Target, bacterial holo-[acyl-carrier-protein] synthase: MEVFGIGIDIVEIGRIEETLERHGERFLEKILTEAERAYCLSHKRPAVHVAARFAAKEAISKAFGTGIGKDLGWLDVEVIRHETGAPLVRLYGAGAVFARSVGIAEVKISISHARDYAVAHAMAMIR

Starting antibody Fv: VH: QITLKESGPTLVKPTQTLTLTCTFSGFSKSLRLIDASWIRQPPGKALEWLASILMFNAKLYNPSLKSRLTVTKDTSKNQVVLTMTNMDPVDTATYYCARDKHMIFQYWGQGTLVTVSS VL: DIQMTQSPSSLSTSVGDRVTITCRASQDIEDDLAWYQQKPGKAPKLLIYDADKLQSGVASRFSGSGSGTDFTFTISSLQPEDVATYFCQQYYNSLATFGQGTKLEIK

Predicted starting complex, target first:
């Protein structure tokens, strides 16, 4: 397997908190799947987990070389959890179509956060 | 004064669908913005979390029971409703609703005993 | 699933004694642990959350400590009204699981 691309993104959790206060439901519906919203909202600081997913989707868009747009939308990416607790990526819609068209077989991510920041790294892999 | 009250049948037959209603009162916020959960306790046994319905209608289910559970809110009636399909005698338990804050169950209803028997 | 194991399963002691109950998680849950008191025929009552934070209106003789996998609940001086079953509960990663409980009695 070879690397198609890599991406990294860092997000201020405080900015996510502000956005949640102003436009919470609408913002979450725009960027997160139903399963992701339930996961994030069940935590004592939802903004931490929202920021992590925001960063992950931005990082994936950079690894794909597309940015967030018509080839890879916010809702085309779902961050899920492996039984071990590790974050995994599932692709849908236009994003899945794009990945197949360029031969991307796997997307790997890593997520970390501190009090004020969330960071995600993404690696798109080809056969 | 925040109160929660469970209502529904106390006896169901195996294979039937259980529907329980939790009525919330004394809240200053809309139920739409309040997290609610269902927890059960078989006689003499540990508590088991079933489902939660969170702010913005986000839903979580116990993975071992997910295919049998549906949780909904009716904000106009201040009610949260649990539906559990294909009831079995092992599902005999006291069913509680709770108001939670991020899966910490601060306020509990009195509970309702549901017996599953032919 | 994160399993919660309590010890002991039952405990009989005297008024005024110090009571210690432990709870072990099958994986690291940080401080995402709560303790509940349940009297016969009643719903659980939240005592401690985030491992060591006392819920509003709960007596100061109750306390909690620990992080990661090992947690301790303490009653500094047992009172007659503390006869109950005590449960730990984890809420790490959007799931809730409860310990099997510790039944506390007075001699």
């Amino acid at each position: 397997m070879e690397v198609f691309g890599i991406g990294i993104d860092i997000v201020e959790i405080g900015r996510i908190e502000e956005t949640l206060e102003r436009h919470g439901e609408r913002f979450l519906e725009k960027i997160l799947t139903e399963a992701e919203r339930a996961y994030c909202l069940s935590h004592k600081r939802p903004a931490v987990h929202v920021a992590a997913r925001f960063a992950a989707k931005e990082a994936i868009s950079k690894a794909f070389g597309t940015g967030i747009g018509k080839d890879l939308g916010w809702l085309d990416v779902e961050v899920i959890r492996h039984e071990t607790g590790a974050p995994l990526v599932r692709l849908y819609g236009a994003g899945a179509v794009f990945a197949r068209s360029v031969g991307i077989a796997e997307v790997k991510i890593s997520i970390s956060h501190a009090r004020d920041y969330a960071v995600a790294h993404a690696m798109a892999m080809i056969r | 004064q925040i109160t929660l009250k469970e209502s529904g049948p106390t006896l169901v037959k195996p294979t039937q669908t259980l529907t329980l209603t939790c009525t919330f009162s004394g809240f200053s916020k809309s139920l739409r913005l309040i997290d609610a959960s269902w927890i059960r306790q078989p006689p003499g046994k540990a508590l088991e979390w079933l489902a939660s319905i969170l702010m913005f209608n986000a839903k979580l289910y116990n993975p071992s029971l997910k295919s049998r559970l549906t949780v909904t809110k009716d904000t106009s009636k201040n009610q949260v409703v649990l539906t559990m399909t294909n009831m079995d005698p092992v599902d005999t338990a006291t069913y509680y609703c709770a108001r939670d804050k991020h899966m910490i169950f601060q306020y509990w209803g009195q509970g309702t005993l549901v017996t599953v028997s032919s | 699933d994160i399993q919660m194991t309590q010890s002991p399963s039952s405990l009989s002691t005297s008024v005024g004694d110090r009571v210690t109950i432990t709870c072990r998680a099958s994986q690291d849950i940080e401080d995402d642990l709560a303790w509940y008191q349940q009297k016969p025929g009643k719903a659980p009552k939240l005592l401690i959350y985030d491992a060591d934070k006392l819920q509003s209106g709960v007596a100061s003789r109750f306390s909690g400590s620990g992080s990661g996998t090992d947690f301790t609940f303490t009653i500094s001086s047992l009172q007659p009204e503390d006869v109950a079953t005590y449960f730990c509960q984890q809420y790490y990663n959007s799931l809730a699981t409860f310990g099997q409980g510790t039944k506390l009695e007075i001699k």

All structures and effects on binding described here were computed, not measured.

The first step, H:F56H, was strongly disfavored by the calculation (H: and L: mark the heavy and light chains, each numbered sequentially; target residues have no prefix). In the starting design, H:Phe56 of CDR-H2 lay against Gly24, Glu25 and Leu28. The histidine variant could not be placed reliably, suggesting that a smaller, more polar ring suited this helical surface poorly.

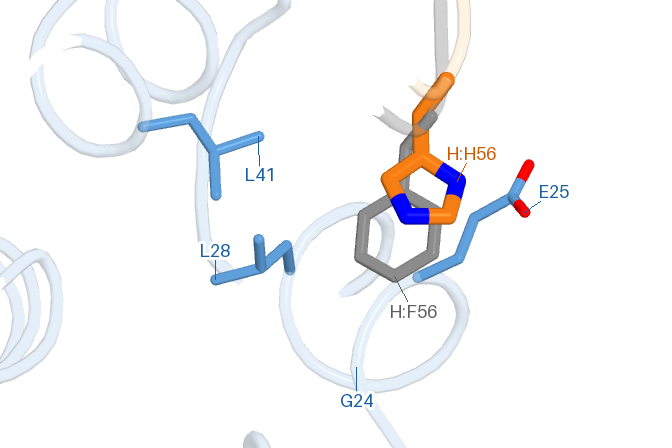
H:F56H near Gly24, Glu25, Leu28 and Leu41, with the old side chain gray, the new one orange and target residues blue. Each close-up shows one of several predicted models, with close polar atoms joined by dashes; the text counts only contacts that most of the models share.

H:M55R/H:A58P gave a predicted gain and became the current lead. In CDR-H2, H:Arg55 retained the methionine's contact with Leu41, while H:Pro58 reached Arg37, Ala38 and Leu41 where alanine had met only Ala38. Nearby, H:Lys59 acquired a salt bridge to Glu34, and H:Phe56 lost touch with Gly24. Proline may have both stiffened the loop and covered more of the helix, but neither mutation was tested alone.

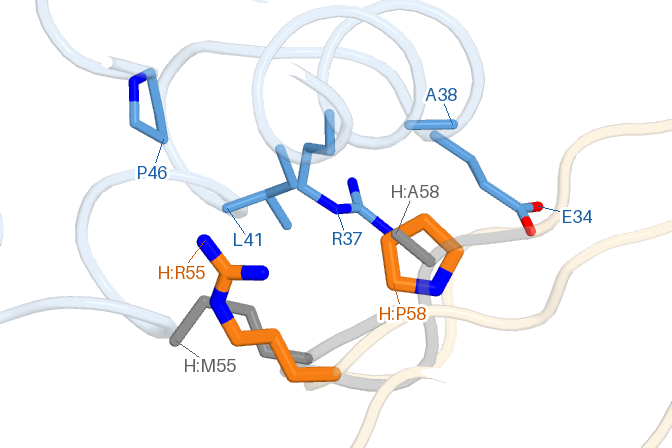
H:M55R/H:A58P with Glu34, Arg37, Ala38, Leu41 and Pro46.

H:L54P produced a much poorer predicted binder. H:Leu54 of CDR-H2 had rested on Ala38, Leu41 and Ser42, and no dependable binding mode emerged for the variant. Proline probably removed this nonpolar packing and may also have distorted the backbone.

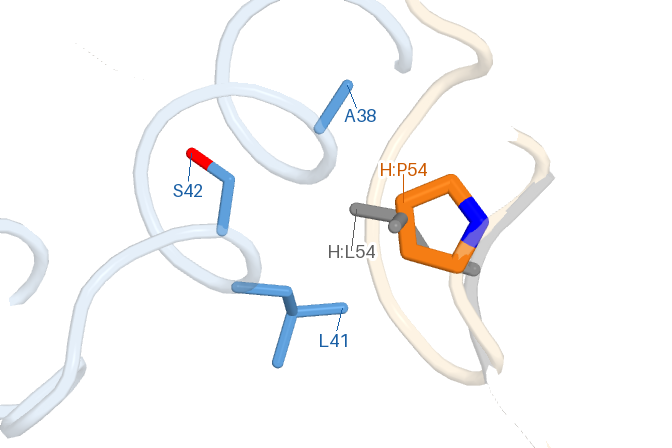
H:L54P superimposed on the earlier pose, beside Ala38, Leu41 and Ser42.

With L:S94G, in CDR-L3, predicted binding was essentially unchanged, and the current lead was kept. The serine had packed against Tyr39 and hydrogen-bonded to its backbone and to Ser42, whereas glycine only grazed Ser42 and His43. The hydrogen bond from L:Asn93 to Tyr39 also disappeared. A new one between the L:Tyr92 backbone and His43 may have compensated.

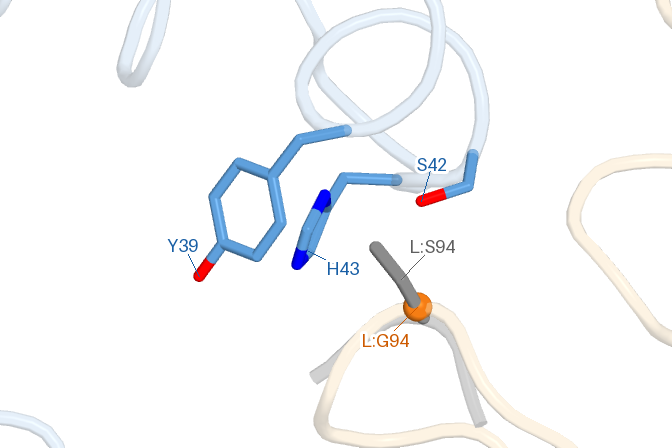
L:S94G with Tyr39, Ser42 and His43.

The next step, H:K59E/L:D31N, brought a large predicted loss. H:Lys59 had paired with Glu34, and L:Asp31 of CDR-L1 with Lys44. The variant's placement was uncertain, but one mutation would set like charges together and the other would neutralize a partner of Lys44, so either could have contributed.

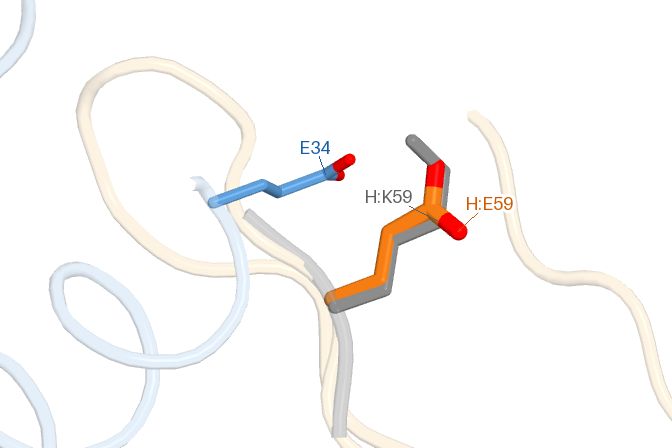
H:K59E beside Glu34.

H:F56R/H:L60W was predicted to weaken binding greatly. These CDR-H2 positions had contacted Glu25 and Ala38, respectively, and the new contacts could not be assigned with confidence. Loss of the phenyl ring and crowding by tryptophan were both plausible causes.

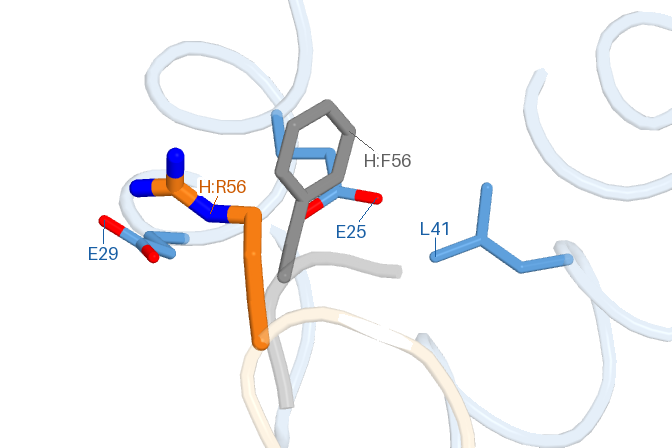
H:F56R in the double mutant, with Glu25, Glu29 and Leu41.

H:F56R alone was also strongly disfavored and gave no reliable complex. It was thus sufficient for a loss like the preceding one, leaving the effect of H:Trp60 unknown. Although arginine could in principle pair with Glu25, the site appeared to prefer a ring lying against that residue.

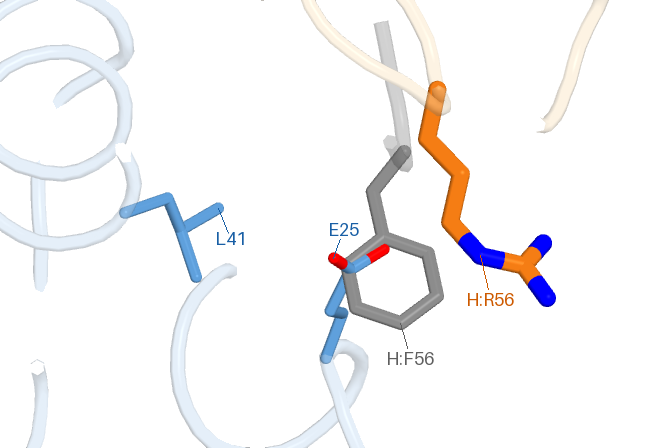
H:F56R with Glu25 and Leu41.

H:N57Y/L:D50Y was a far poorer predicted binder. H:Asn57 of CDR-H2 had only brushed Glu34, whereas L:Asp50 of CDR-L2 had formed a salt bridge with Lys44. Without a trustworthy pose, the cost of the lost charge could not be separated from that of the added bulk.

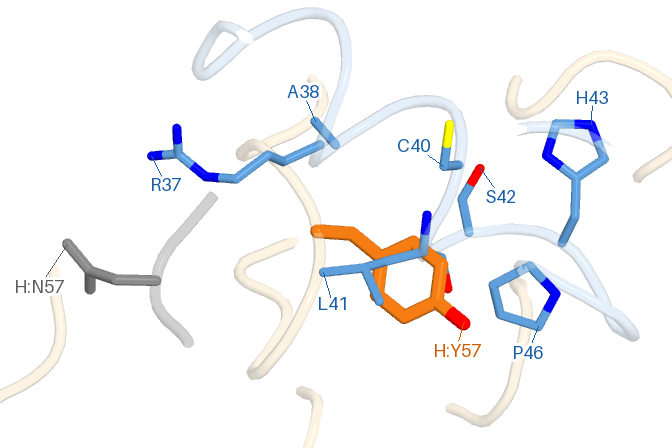
H:N57Y superimposed on the earlier pose, with nearby residues including Arg37, Ala38, Leu41 and Ser42.

For H:F56L/L:D32G, the calculation returned a large loss. H:Phe56 had lain against Glu25, and L:Asp32 of CDR-L1 had paired with Lys44; the variant's binding mode was unresolved. Leucine lacks a flat aromatic face, and glycine gives up the charge while loosening the backbone, so either might have been responsible.

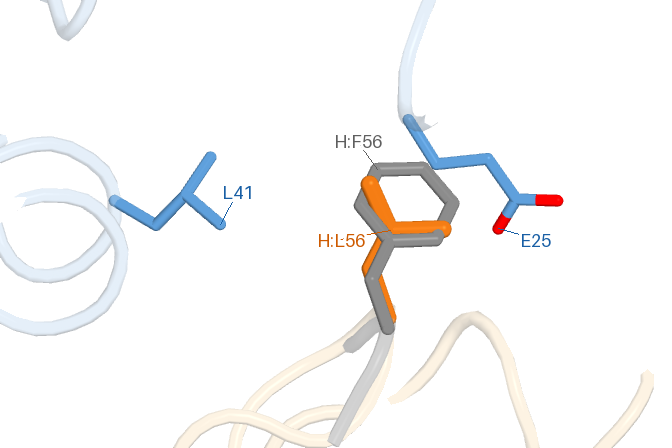
H:F56L with Glu25 and Leu41.

H:S30P/L:L95K was favored by the calculation and was carried forward. Neither position, in CDR-H1 and CDR-L3 respectively, touched the target consistently before or after, so contacts did not explain the gain. An indirect effect on loop shape or charge was possible.

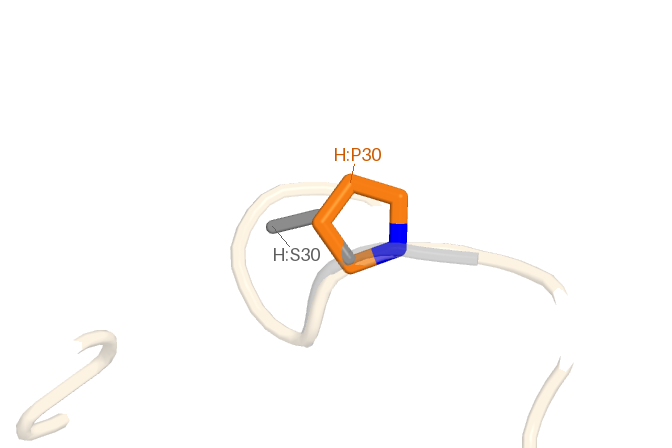
H:S30P, with no target residue close enough to show.

L:D50W was predicted to weaken binding relative to this new lead. Tryptophan packed against Lys44 in place of the aspartate's salt bridge, and the bridge from L:Asp32 was lost too, although H:Phe56 gained contact with Leu28. Aromatic packing on the lysine was apparently a poor substitute for charge pairing.

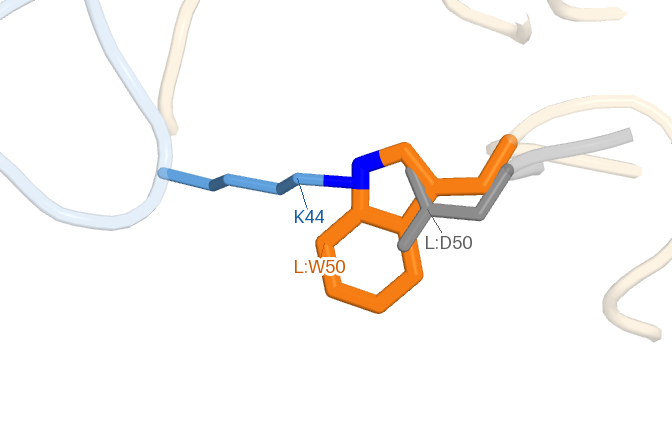
L:D50W beside Lys44.

H:P58D/H:L60V led to a large predicted loss. H:Pro58 had covered Arg37, Ala38 and Leu41, with H:Leu60 also on Ala38, and the variant could not be positioned confidently. Despite the nearby Arg37, aspartate may have been too polar for this patch, and valine may have been too short.

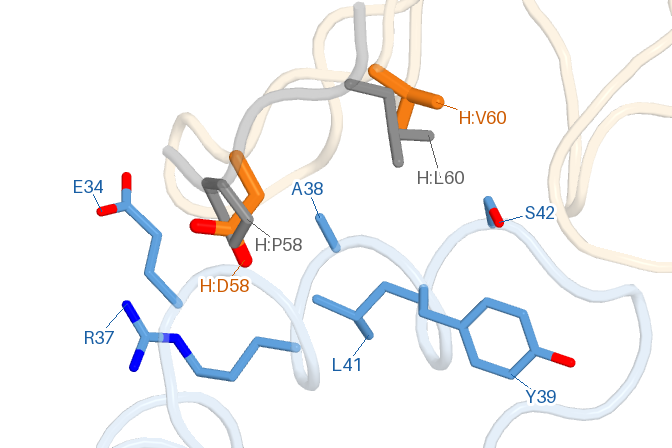
H:P58D/H:L60V with Glu34, Arg37, Ala38, Tyr39, Leu41 and Ser42.

H:D100T, in CDR-H3, yielded a better predicted binder, which became the current lead. Neither aspartate nor threonine made a persistent target contact, but H:Met103 now packed against Ser42. Replacing the charge near the base of the loop may have let it settle closer to the target.

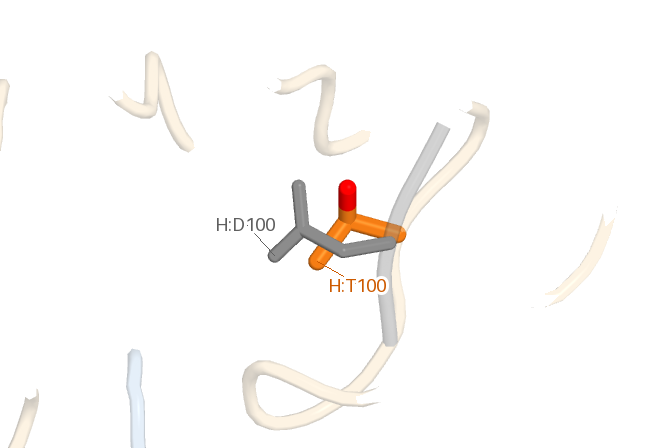
H:D100T, with no target residue near enough to be drawn.

H:L54W/L:D50F was heavily disfavored by the calculation. Tryptophan kept the leucine's contacts with Ala38, Leu41 and Ser42, and H:His102 gained hydrogen bonds to the backbones of His43 and Lys44. However, L:Phe50 offered Lys44 only packing instead of a salt bridge. The lost charge probably contributed, as with L:D50W, and the bulk of H:Trp54 may have added strain.

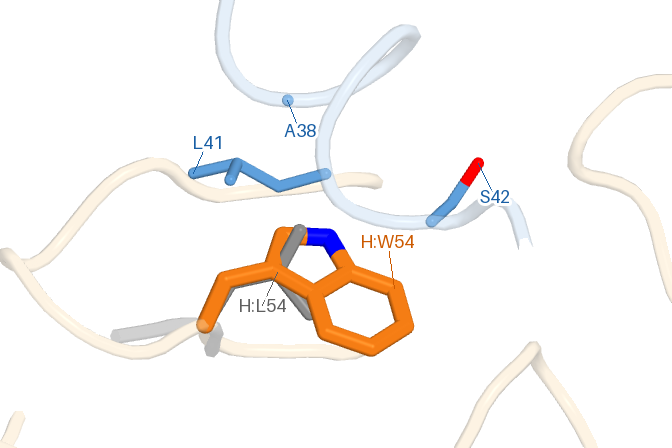
H:L54W with Ala38, Leu41 and Ser42.

H:P58A/H:T100D, which restored two starting residues, gave a predicted loss. H:Ala58 kept Ala38 but no longer reached Arg37 or Leu41, and H:Met103 left Ser42. This agreed with the earlier gains, although it did not isolate the proline's contribution.

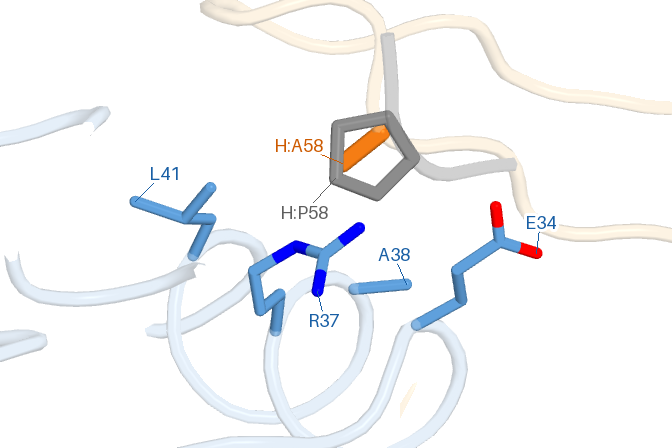
H:P58A with Glu34, Arg37, Ala38 and Leu41.

H:L54V/H:L60I was predicted to weaken binding sharply. H:Val54 held Leu41 but lost Ala38 and Ser42, while H:Ile60 still met Ala38 and H:Arg55 gained a hydrogen bond to the Leu41 backbone. Hydrophobicity alone seemed insufficient, with leucine's reach or shape mattering at one or both positions.

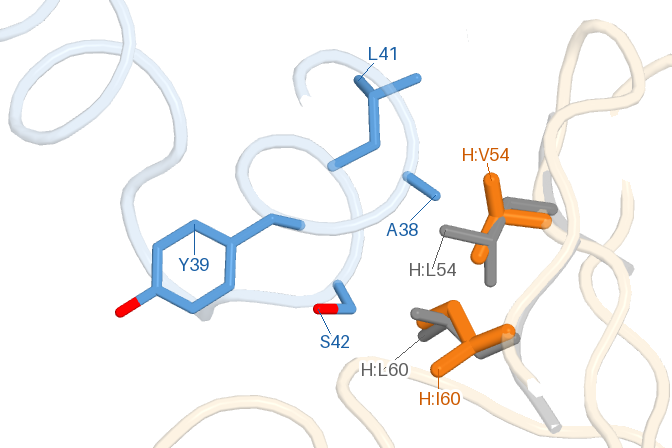
H:L54V/H:L60I with Ala38, Tyr39, Leu41 and Ser42.

H:L60N/L:D32E made a much poorer predicted binder. The leucine's packing on Ala38 and the aspartate's salt bridge to Lys44 both dwindled to marginal contacts. H:Met103 also lost Ser42, though the H:Lys59 backbone gained a hydrogen bond to Glu34. Asparagine may have been too polar, and glutamate too long to position its charge.

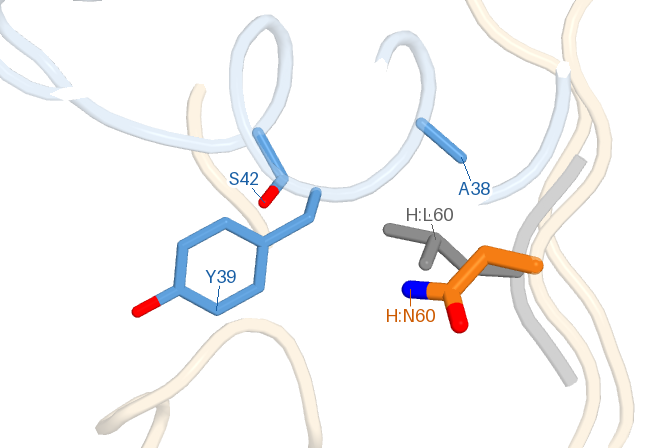
H:L60N with Ala38, Tyr39 and Ser42.

The best design overall carried H:S30P/H:M55R/H:A58P/H:D100T/L:L95K. It was a far better predicted binder than the start, and its interface was modelled with moderate confidence.

Final sequence: VH: QITLKESGPTLVKPTQTLTLTCTFSGFSKPLRLIDASWIRQPPGKALEWLASILRFNPKLYNPSLKSRLTVTKDTSKNQVVLTMTNMDPVDTATYYCARTKHMIFQYWGQGTLVTVSS VL: DIQMTQSPSSLSTSVGDRVTITCRASQDIEDDLAWYQQKPGKAPKLLIYDADKLQSGVASRFSGSGSGTDFTFTISSLQPEDVATYFCQQYYNSKATFGQGTKLEIK

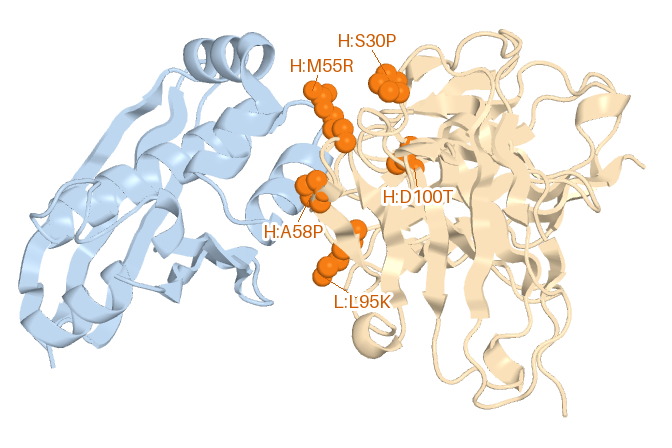
The final complex, with the target pale blue, the binder pale orange and side chains that differ from the start as orange spheres.

Against this target, the predictions favored closely fitted nonpolar side chains over the helix bearing Ala38 and Leu41, supplied by H:Leu54, H:Pro58 and H:Leu60, along with the ring of H:Phe56 against Glu25. Complementary charges flanked this patch: H:Arg32 for Glu25, H:Lys59 for Glu34, and L:Asp31, L:Asp32 and L:Asp50 around Lys44. In CDR-H3, H:His102 lay against His43 and Lys44 and H:Met103 against Ser42, with neutral H:Thr100 preferred to aspartate behind them. The hydrogen bonds from L:Asn93 and L:Ser94 appeared replaceable. The calculation argued against histidine or arginine in place of H:Phe56, proline in place of H:Leu54, and aromatic replacement of L:Asp50. On the less direct evidence of paired mutations, it also disfavored altering the other aspartates around Lys44, reversing the charge of H:Lys59, or changing the size or polarity of the nonpolar residues over Ala38.